The starting design was a 124-residue nanobody against a glutathione S-transferase from Pseudomonadota, seated on a site made mostly of loops. All structures and effects on binding described here were computed, not measured.

Target sequence: MYKLYGSLGAASLAPHCVLEASGEPYEFIPVNISDEVERDPEYLKLNPHGRVPTLVMGGEVMMESAAISMYLADKHPEANLSPALDDPQRWEYLQWMTYLTNTLQETMLLKRYSSGYTTDTDTSAVSDSAATRLTQILHVLDAGLQKHVGPFFLGDNLSTVDIYLNMVLGWDPDIGAGASETKDWPNVRKNYDALFSRKDVAKILLENDFPGPVS

Starting nanobody: EVQLVESGGGLVQPGGSLRLSCAASGFTFSRYVMGWFRQAPGQEREFVALIYRNPSLTDYSDSAKGRFTISRDNAKNTVYLQMNSLKPEDTGVYFCAADWTGPGLYDARNVEYWGQGTQVTVSS

Folding the sequences together gives this model.
């Protein structure tokens, strides 16, 4: 049985969606991630940075939201959230998952949580630079969504890529669902709405306080 | 312009209760995660409680858990903190806070909007 340590609205969202979609029994364990935050010494034994998500599977402990999401999607192919290794779109899936965690997510953290990236009390230089870079990234993402017919990065089939994208974008009021900036990225907006066509994913999004489709 | 205005602070004896209110304006209140921080003299602001857009979803600091209850009324654009069994170590300025995300309300440096604060003093 899986145990997923997470916090609502945090980086545990994508692995949570994949786990629900897998149909496997699991326990979601809330973690108080208050930033003063040697909040639970027992949790730090599982995740030395005190962050979420953490997946416990038998005797093994796994961190990194993207890694957990990809692992679970591949482990449970019946969820239909990742292309198989020999699928012609496997390379695109790997490209976008890596881009989302390495480029998009890190830029979003620089923008939204700038205080963790500087010792200066005025964080505006960090957040302003990140916002400019984020605009360039959104151009890439919106164009990427035009490559195939259908609302998802890989075309007609929802994958972990789409879930992960919207987890990260949901952290920003200017970009996330219902925010005015999403109107400048029409393919990103369509991608968000299309997530709700899948009931298992939609359930977890709503439990993580997402507002539902916006179109 | 965004405004968060706290009220309900005051002087109370140990074991007593206070109910703080925070009236919000200038943003779509129902779309924001709301919270409370407090600041004791000479210390940094610390997280006390938060409440998500869904008012059944809440979280508390260890020191608040079991004694404090956060709630919100979206029709009145108001968030509340009911503080029971107050102790001298609860003394401080209590700040209303708003952020788009729950994770953003755990780190005072990342909070999007702050109130002006209301003083709570617990002494005999």
């Amino acid at each position: 049985m899986y145990k997923l340590y997470g916090s609502l609205g945090a980086a545990s969202l994508a692995p949570h969606c994949v786990l629900e979609a897998s149909g496997e029994p699991y326990e979601f364990i809330p973690v108080n991630i208050s930033d003063e935050v040697e909040r639970d010494p027992e949790y730090l034994k599982l995740n030395p940075h005190g962050r979420v998500p953490t997946l416990v599977m038998g005797g093994e402990v796994m961190m990194e939201s993207a890694a957990i999401s990809m692992y679970l999607a591949d482990k449970h192919p019946e969820a239909n959230l990742s292309p198989a290794l020999d699928d012609p779109q496997r390379w695109e899936y790997l490209q976008w998952m890596t881009y989302l965690t390495n480029t998009l997510q890190e830029t979003m953290l620089l923008k939204r949580y700038s205080s963790g990236y500087t010792t200066d009390t005025d964080t505006s230089a960090v957040s302003d630079s990140a916002a400019t870079r984020l605009t360039q990234i959104l151009h890439v993402l919106d164009a990427g969504l035009q490559k195939h017919v259908g609302p998802f990065f890989l075309g007609d089939n929802l994958s972990t890529v789409d879930i992960y994208l919207n987890m990260v974008l949901g952290w920003d009021p200017d970009i996330g669902a219902g925010a005015s900036e999403t109107k400048d990225w029409p393919n990103v907006r369509k991608n968000y709405d299309a997530l709700f066509s899948r009931k298992d994913v939609a359930k977890i999004l709503l439990e993580n306080d997402f507002p539902g489709p916006v179109s | 312009e965004v405004q968060l205005v706290e009220s309900g602070g005051g002087l109370v004896q140990p074991g007593g209760s206070l109910r703080l209110s925070c009236a919000a304006s200038g943003f779509t209140f129902s779309r924001y995660v709301m919270g409370w921080f407090r600041q004791a003299p000479g210390q940094e602001r610390e997280f006390v409680a938060l409440i998500y857009r869904n008012p059944s979803l809440t979280d508390y600091s260890d020191s608040a858990k079991g004694r404090f209850t956060i709630s919100r009324d979206n029709a009145k654009n108001t968030v509340y903190l009911q503080m029971n069994s107050l102790k001298p170590e609860d003394t401080g300025v209590y700040f209303c806070a708003a952020d788009w995300t729950g994770p953003g309300l755990y780190d005072a440096r990342n909070v999007e909007y702050w109130g002006q604060g209301t003083q709570v003093t617990v002494s005999s």

Residues are numbered sequentially along each chain, not by an antibody scheme, and every change was in the binder. In CDR3, W100 lay against target W171, D172 and P173, with T101 beside it, while P103 covered target G9 and A10. In CDR2, Y52, R53 and N54 gathered around target D209. From CDR1, R31 hydrogen-bonded to the backbone of target A177.

The first candidate, R109K, replaced a CDR3 arginine that only grazed target S115. Predicted binding was essentially unchanged, and the starting design was retained. The lysine formed a salt bridge with target D35 and binder D107 gained hydrogen bonds nearby, but binder Y106 lost contact with target I33, so gains and losses may have cancelled.

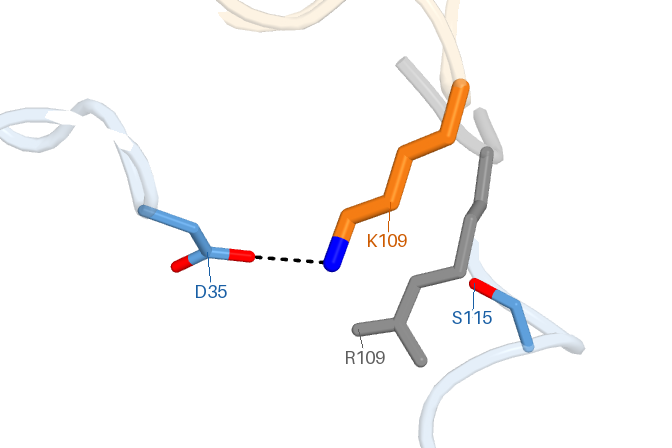
R109K beside target D35 and S115, with the old side chain in gray, the new one in orange and target residues in blue. Only one of the repeated predictions is pictured each time, with dashes for its possible hydrogen bonds; the text counts only contacts that most of the models share.

R53L+T101M replaced the arginine that formed a salt bridge with target D209 and the threonine that hydrogen-bonded to target Y113 and touched W171. The pair was predicted to impair binding severely and was dropped. The binder could not be placed reliably, so the loss of polar contacts was only a plausible cause, and neither change could be singled out.

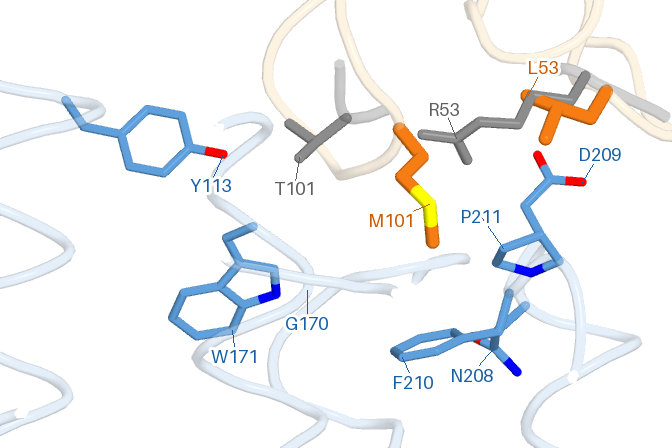
R53L+T101M, with target residues including Y113, W171 and D209.

R109K+E112D combined the earlier lysine with a shorter acid in CDR3, where E112 had only brushed target R112 and P173. The modelled interface improved, making this the best design so far. Binder K109 again paired with target D35, and binder D112 formed a salt bridge with target R112. Since R109K alone had been neutral, the gain probably came from E112D, by itself or in concert with the lysine.

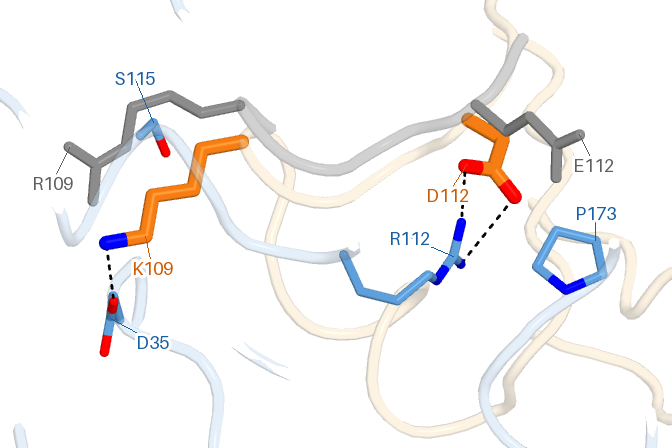
R109K+E112D, with target D35, R112, S115 and P173.

On that background, T101L+D107S altered two CDR3 residues: T101, resting on target W171, and D107, close to the like charge of target D35. This candidate was predicted to destabilize the complex and was not kept. L101 still touched target W171 and S107 met target S34 and E36, but binder P103 left target G9 and A10, and binder Y52 lost its hydrogen bond to the target L8 backbone. These losses may have outweighed any relief of charge repulsion.

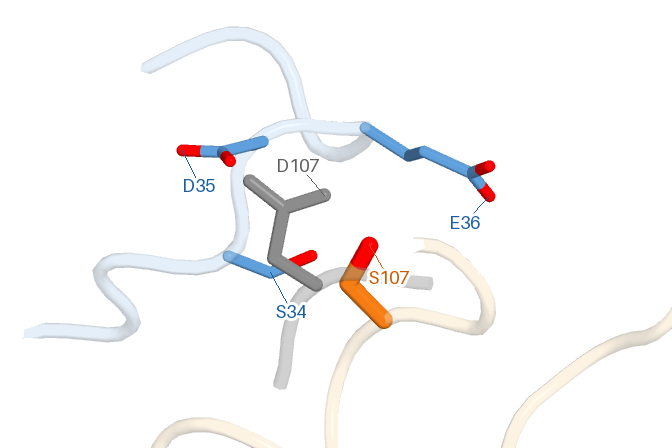
D107S, with target S34, D35 and E36.

Y52S+D99R removed a CDR2 ring that touched target L8 and D209, and reversed the charge of a CDR3 aspartate paired with target R112. Together the changes were predicted to improve binding, and both were carried forward. S52 kept contact only with target D209. R99 hydrogen-bonded to the backbone of target R112 despite their like charges, while binder R31 reached the target G212 backbone and binder R53 gained contacts with target D209 and P211. Better seating along this loop may have repaid the lost salt bridge.

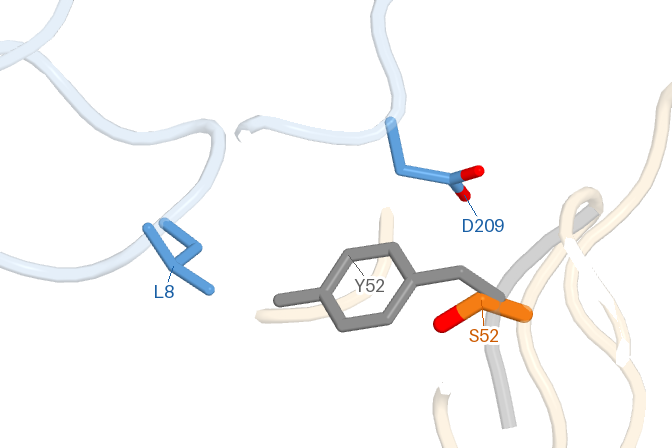
Y52S, with target L8 and D209.

In L57R+Y106L, the outgoing CDR2 leucine had rested against target D209, and the CDR3 tyrosine had skimmed target S34. The modelled interface deteriorated sharply, and the pair was discarded. R57 touched target L8 instead of pairing with D209, and L106 found no stable partner. Binder T101, P103 and D107 also lost contacts, suggesting a wider disturbance of CDR3.

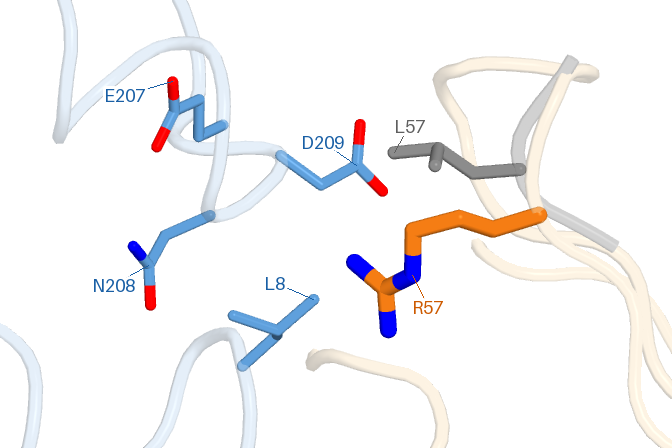
L57R, with target L8, E207, N208 and D209.

S52Y returned the original tyrosine in place of the serine that touched target D209. The reversion was predicted to stabilize the complex and became the best design so far. Y52 spanned target L8 and D209, and binder P103 also gained contact with L8, probably burying that hydrophobic side chain better. This design differed from R109K+E112D only by D99R, which identified the arginine as the useful change in Y52S+D99R.

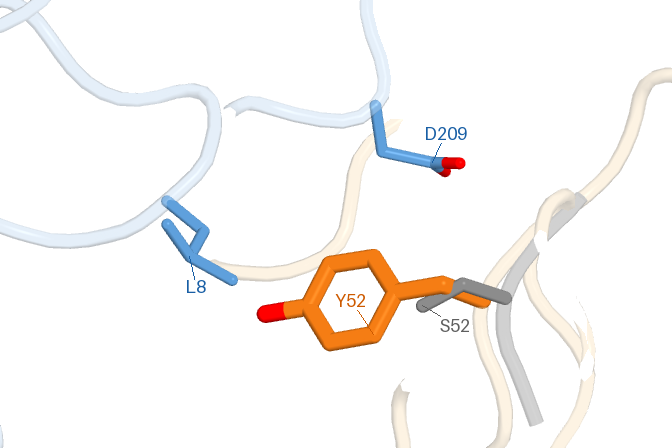
S52Y, with target L8 and D209.

R31A+P103L came next. R31 had bonded to the target G212 backbone and touched V214, while P103 had covered target L8, G9 and A10. The candidate was predicted to impair binding and was set aside. A31 made no lasting contact, L103 met target S7, A10 and I33, and binder R53 and W100 both lost target P211. Either the arginine's reach or the proline's rigidity could have been missed.

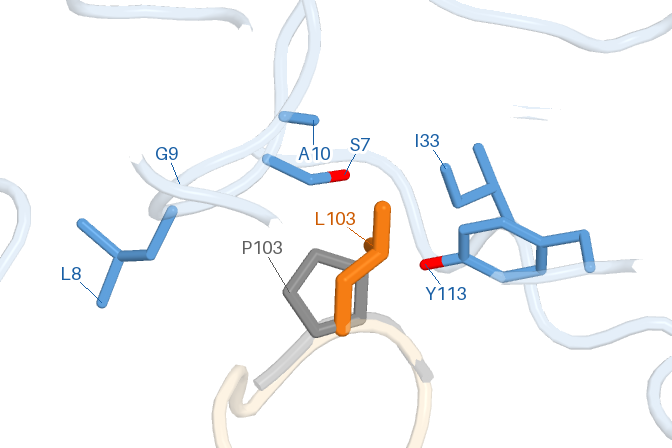
P103L, with target S7 through A10, I33 and Y113.

R53E+D107N reversed the charge facing target D209 and neutralized an aspartate that hydrogen-bonded to target S34 and the backbone of D35 and E36. It was predicted to destabilize the complex greatly and was not adopted. No dependable binding geometry emerged. Repulsion between binder E53 and target D209 was a reasonable explanation, although the effect of D107N could not be separated.

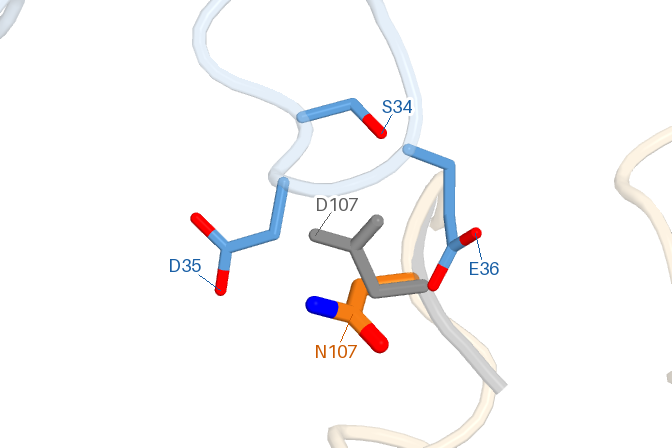
D107N laid onto the earlier design's pose, with target S34, D35 and E36.

Y52N+W100F shrank two aromatic residues. Y52 had touched target L8 and D209, and W100 had bonded to the target G170 backbone while lying against W171, D172, P173 and P211. The modelled interface deteriorated markedly, so neither change was kept. N52 retained only target D209, and F100 only target D172 and P173. Phenylalanine lacks the indole hydrogen-bond donor, and both changes reduced nonpolar contact, so each may have contributed.

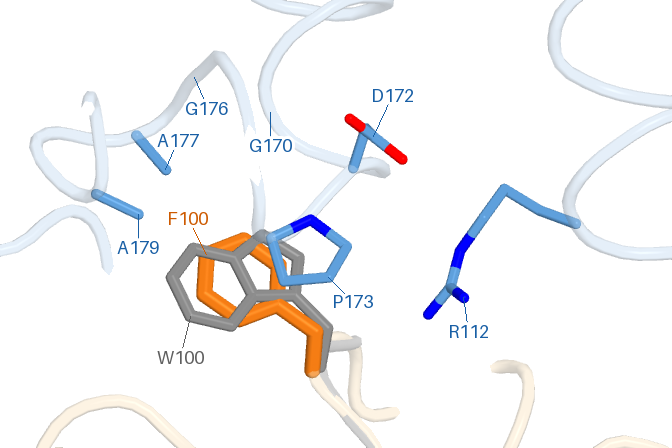
W100F, with target residues including G170, D172 and P173.

R31W exchanged the CDR1 arginine at target G212 and V214 for a bulky ring. This was predicted to impair binding, and the arginine stayed. W31 lay against target G178 instead, which apparently did not compensate for the lost backbone hydrogen bond and valine contact.

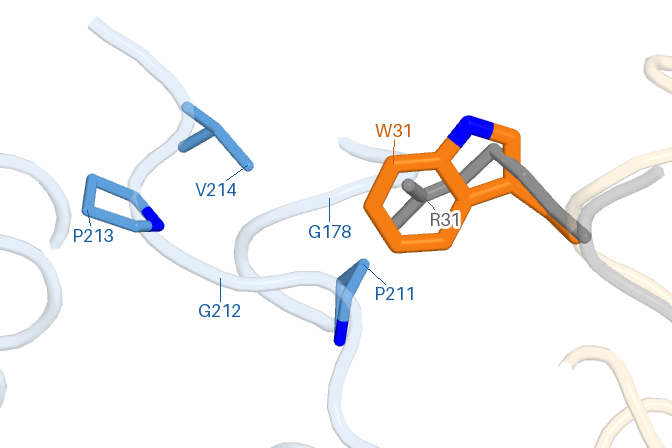
R31W, with target G178 and P211 through V214.

W100P replaced the tryptophan spanning target G170 through P173 and P211. The change was predicted to destabilize the complex strongly and was rejected. P100 touched only target R112 and P173. New contacts appeared elsewhere, but binder R31 and R99 lost their hydrogen bonds to the target backbone. Proline probably could not fill the space left by the indole and may also have reshaped CDR3.

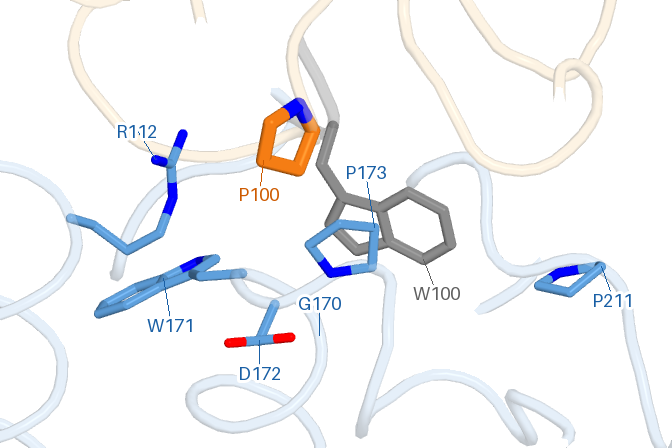
W100P, with target R112, G170 through P173 and P211.

R99N+T101F changed the arginine bonded to the target R112 backbone and the threonine against target W171. The modelled interface deteriorated, and the best design so far stood. N99 scarcely reached target R112. F101 touched target A10 and W171, while binder P103 lost target G9 and A10, suggesting that the larger ring crowded its neighbour.

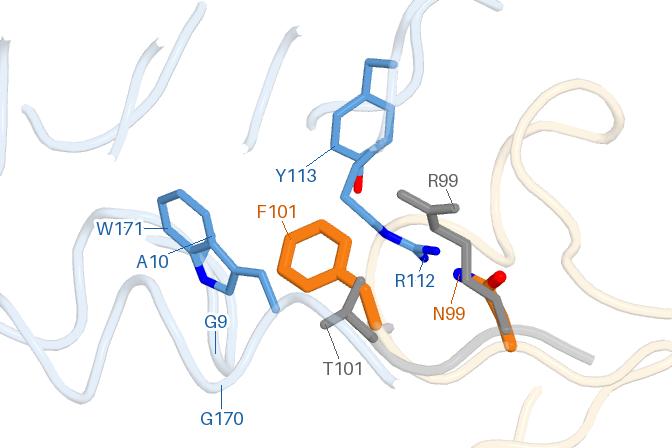
R99N+T101F, with target residues including A10, R112 and W171.

R99Y+T101S altered the same contacts with target R112 and W171. This pair was predicted to impair binding substantially and was also dropped. Y99 had no consistent partner, S101 made only glancing contacts, and binder P103 moved from target L8, G9 and A10 to Y113. Weaker support at binder positions 99 and 101 may have let the loop slip.

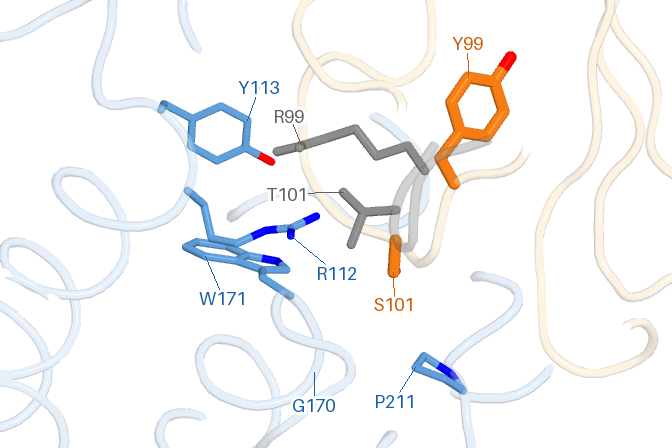
R99Y+T101S, with target residues including R112, Y113 and W171.

R31N+D112W replaced the arginine at target G212 and V214 and the aspartate paired with target R112. The modelled interface deteriorated greatly, and the candidate went no further. The binder shifted, with neither new residue holding the target and binder R99, T101 and P103 all losing contacts. Swapping a small, paired acid for a bulky ring may have driven the shift, but the CDR1 change could have shared in it.

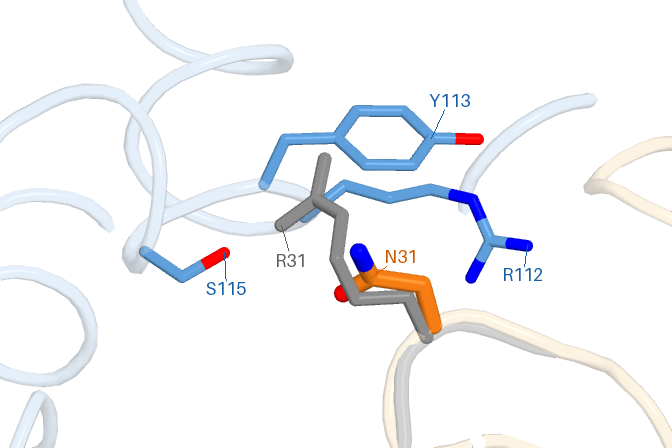
R31N, with the old binder laid onto the new pose and target R112, Y113 and S115 drawn.

R99L+D107S removed the side chains that hydrogen-bonded to the target R112 backbone and the target S34 to E36 loop. It was predicted to destabilize the complex severely and was not retained. L99 made no persistent contact, S107 only grazed target E36, and binder P103 and K109 lost contacts. Leucine's side chain cannot donate a hydrogen bond and serine is shorter than aspartate, so CDR3 may have loosened at both positions.

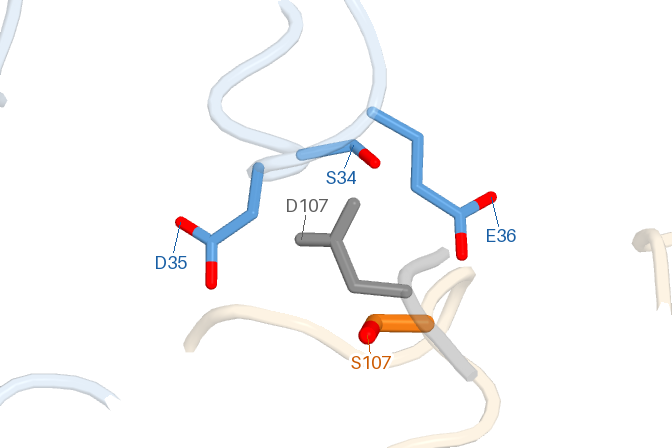
D107S, shown with target S34, D35 and E36.

The best design overall was the one reached by the S52Y reversion, carrying D99R+R109K+E112D relative to the start. These changes were predicted to improve binding greatly, and the interface was modelled with confidence.

Final nanobody: EVQLVESGGGLVQPGGSLRLSCAASGFTFSRYVMGWFRQAPGQEREFVALIYRNPSLTDYSDSAKGRFTISRDNAKNTVYLQMNSLKPEDTGVYFCAARWTGPGLYDAKNVDYWGQGTQVTVSS

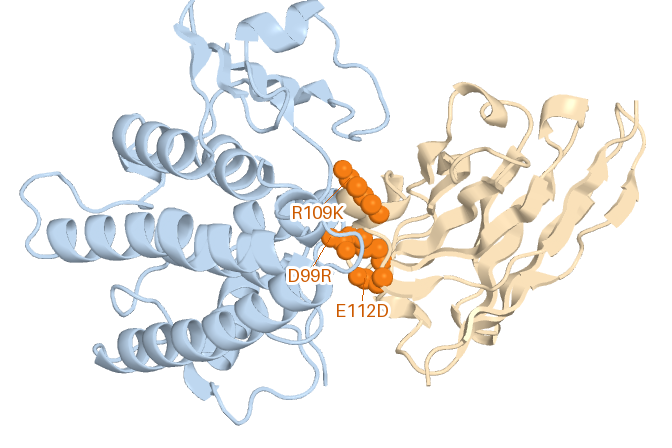
The whole final complex, with the target in pale blue, the binder in pale orange and the side chains of D99R, R109K and E112D as orange spheres.

Against this target, the predictions favored a tryptophan at binder position 100, covering target W171 through P173 and bonding to the G170 backbone. Around it they favored the compact T101 against target W171, with binder P103 over the target L8 to A10 loop and binder Y52 against target L8. Long hydrogen-bond donors suited the target's accessible backbone, with binder R31 reaching G212 and binder R99 reaching R112. Complementary charges completed the preferred interface: binder R53 with target D209, binder D112 with target R112, and binder K109 with target D35, although the lysine gave no gain alone.

The predictions argued most directly against proline at binder position 100, tryptophan at 31 and serine at 52. Candidates that replaced binder R53, T101, P103 or D107 also fared worse, but always with a second change, so those warnings were less certain. Nearby like charges were not sufficient reason to remove a residue, since binder R99 and D107 both sat beside them while hydrogen-bonding to the target backbone in the most favored design.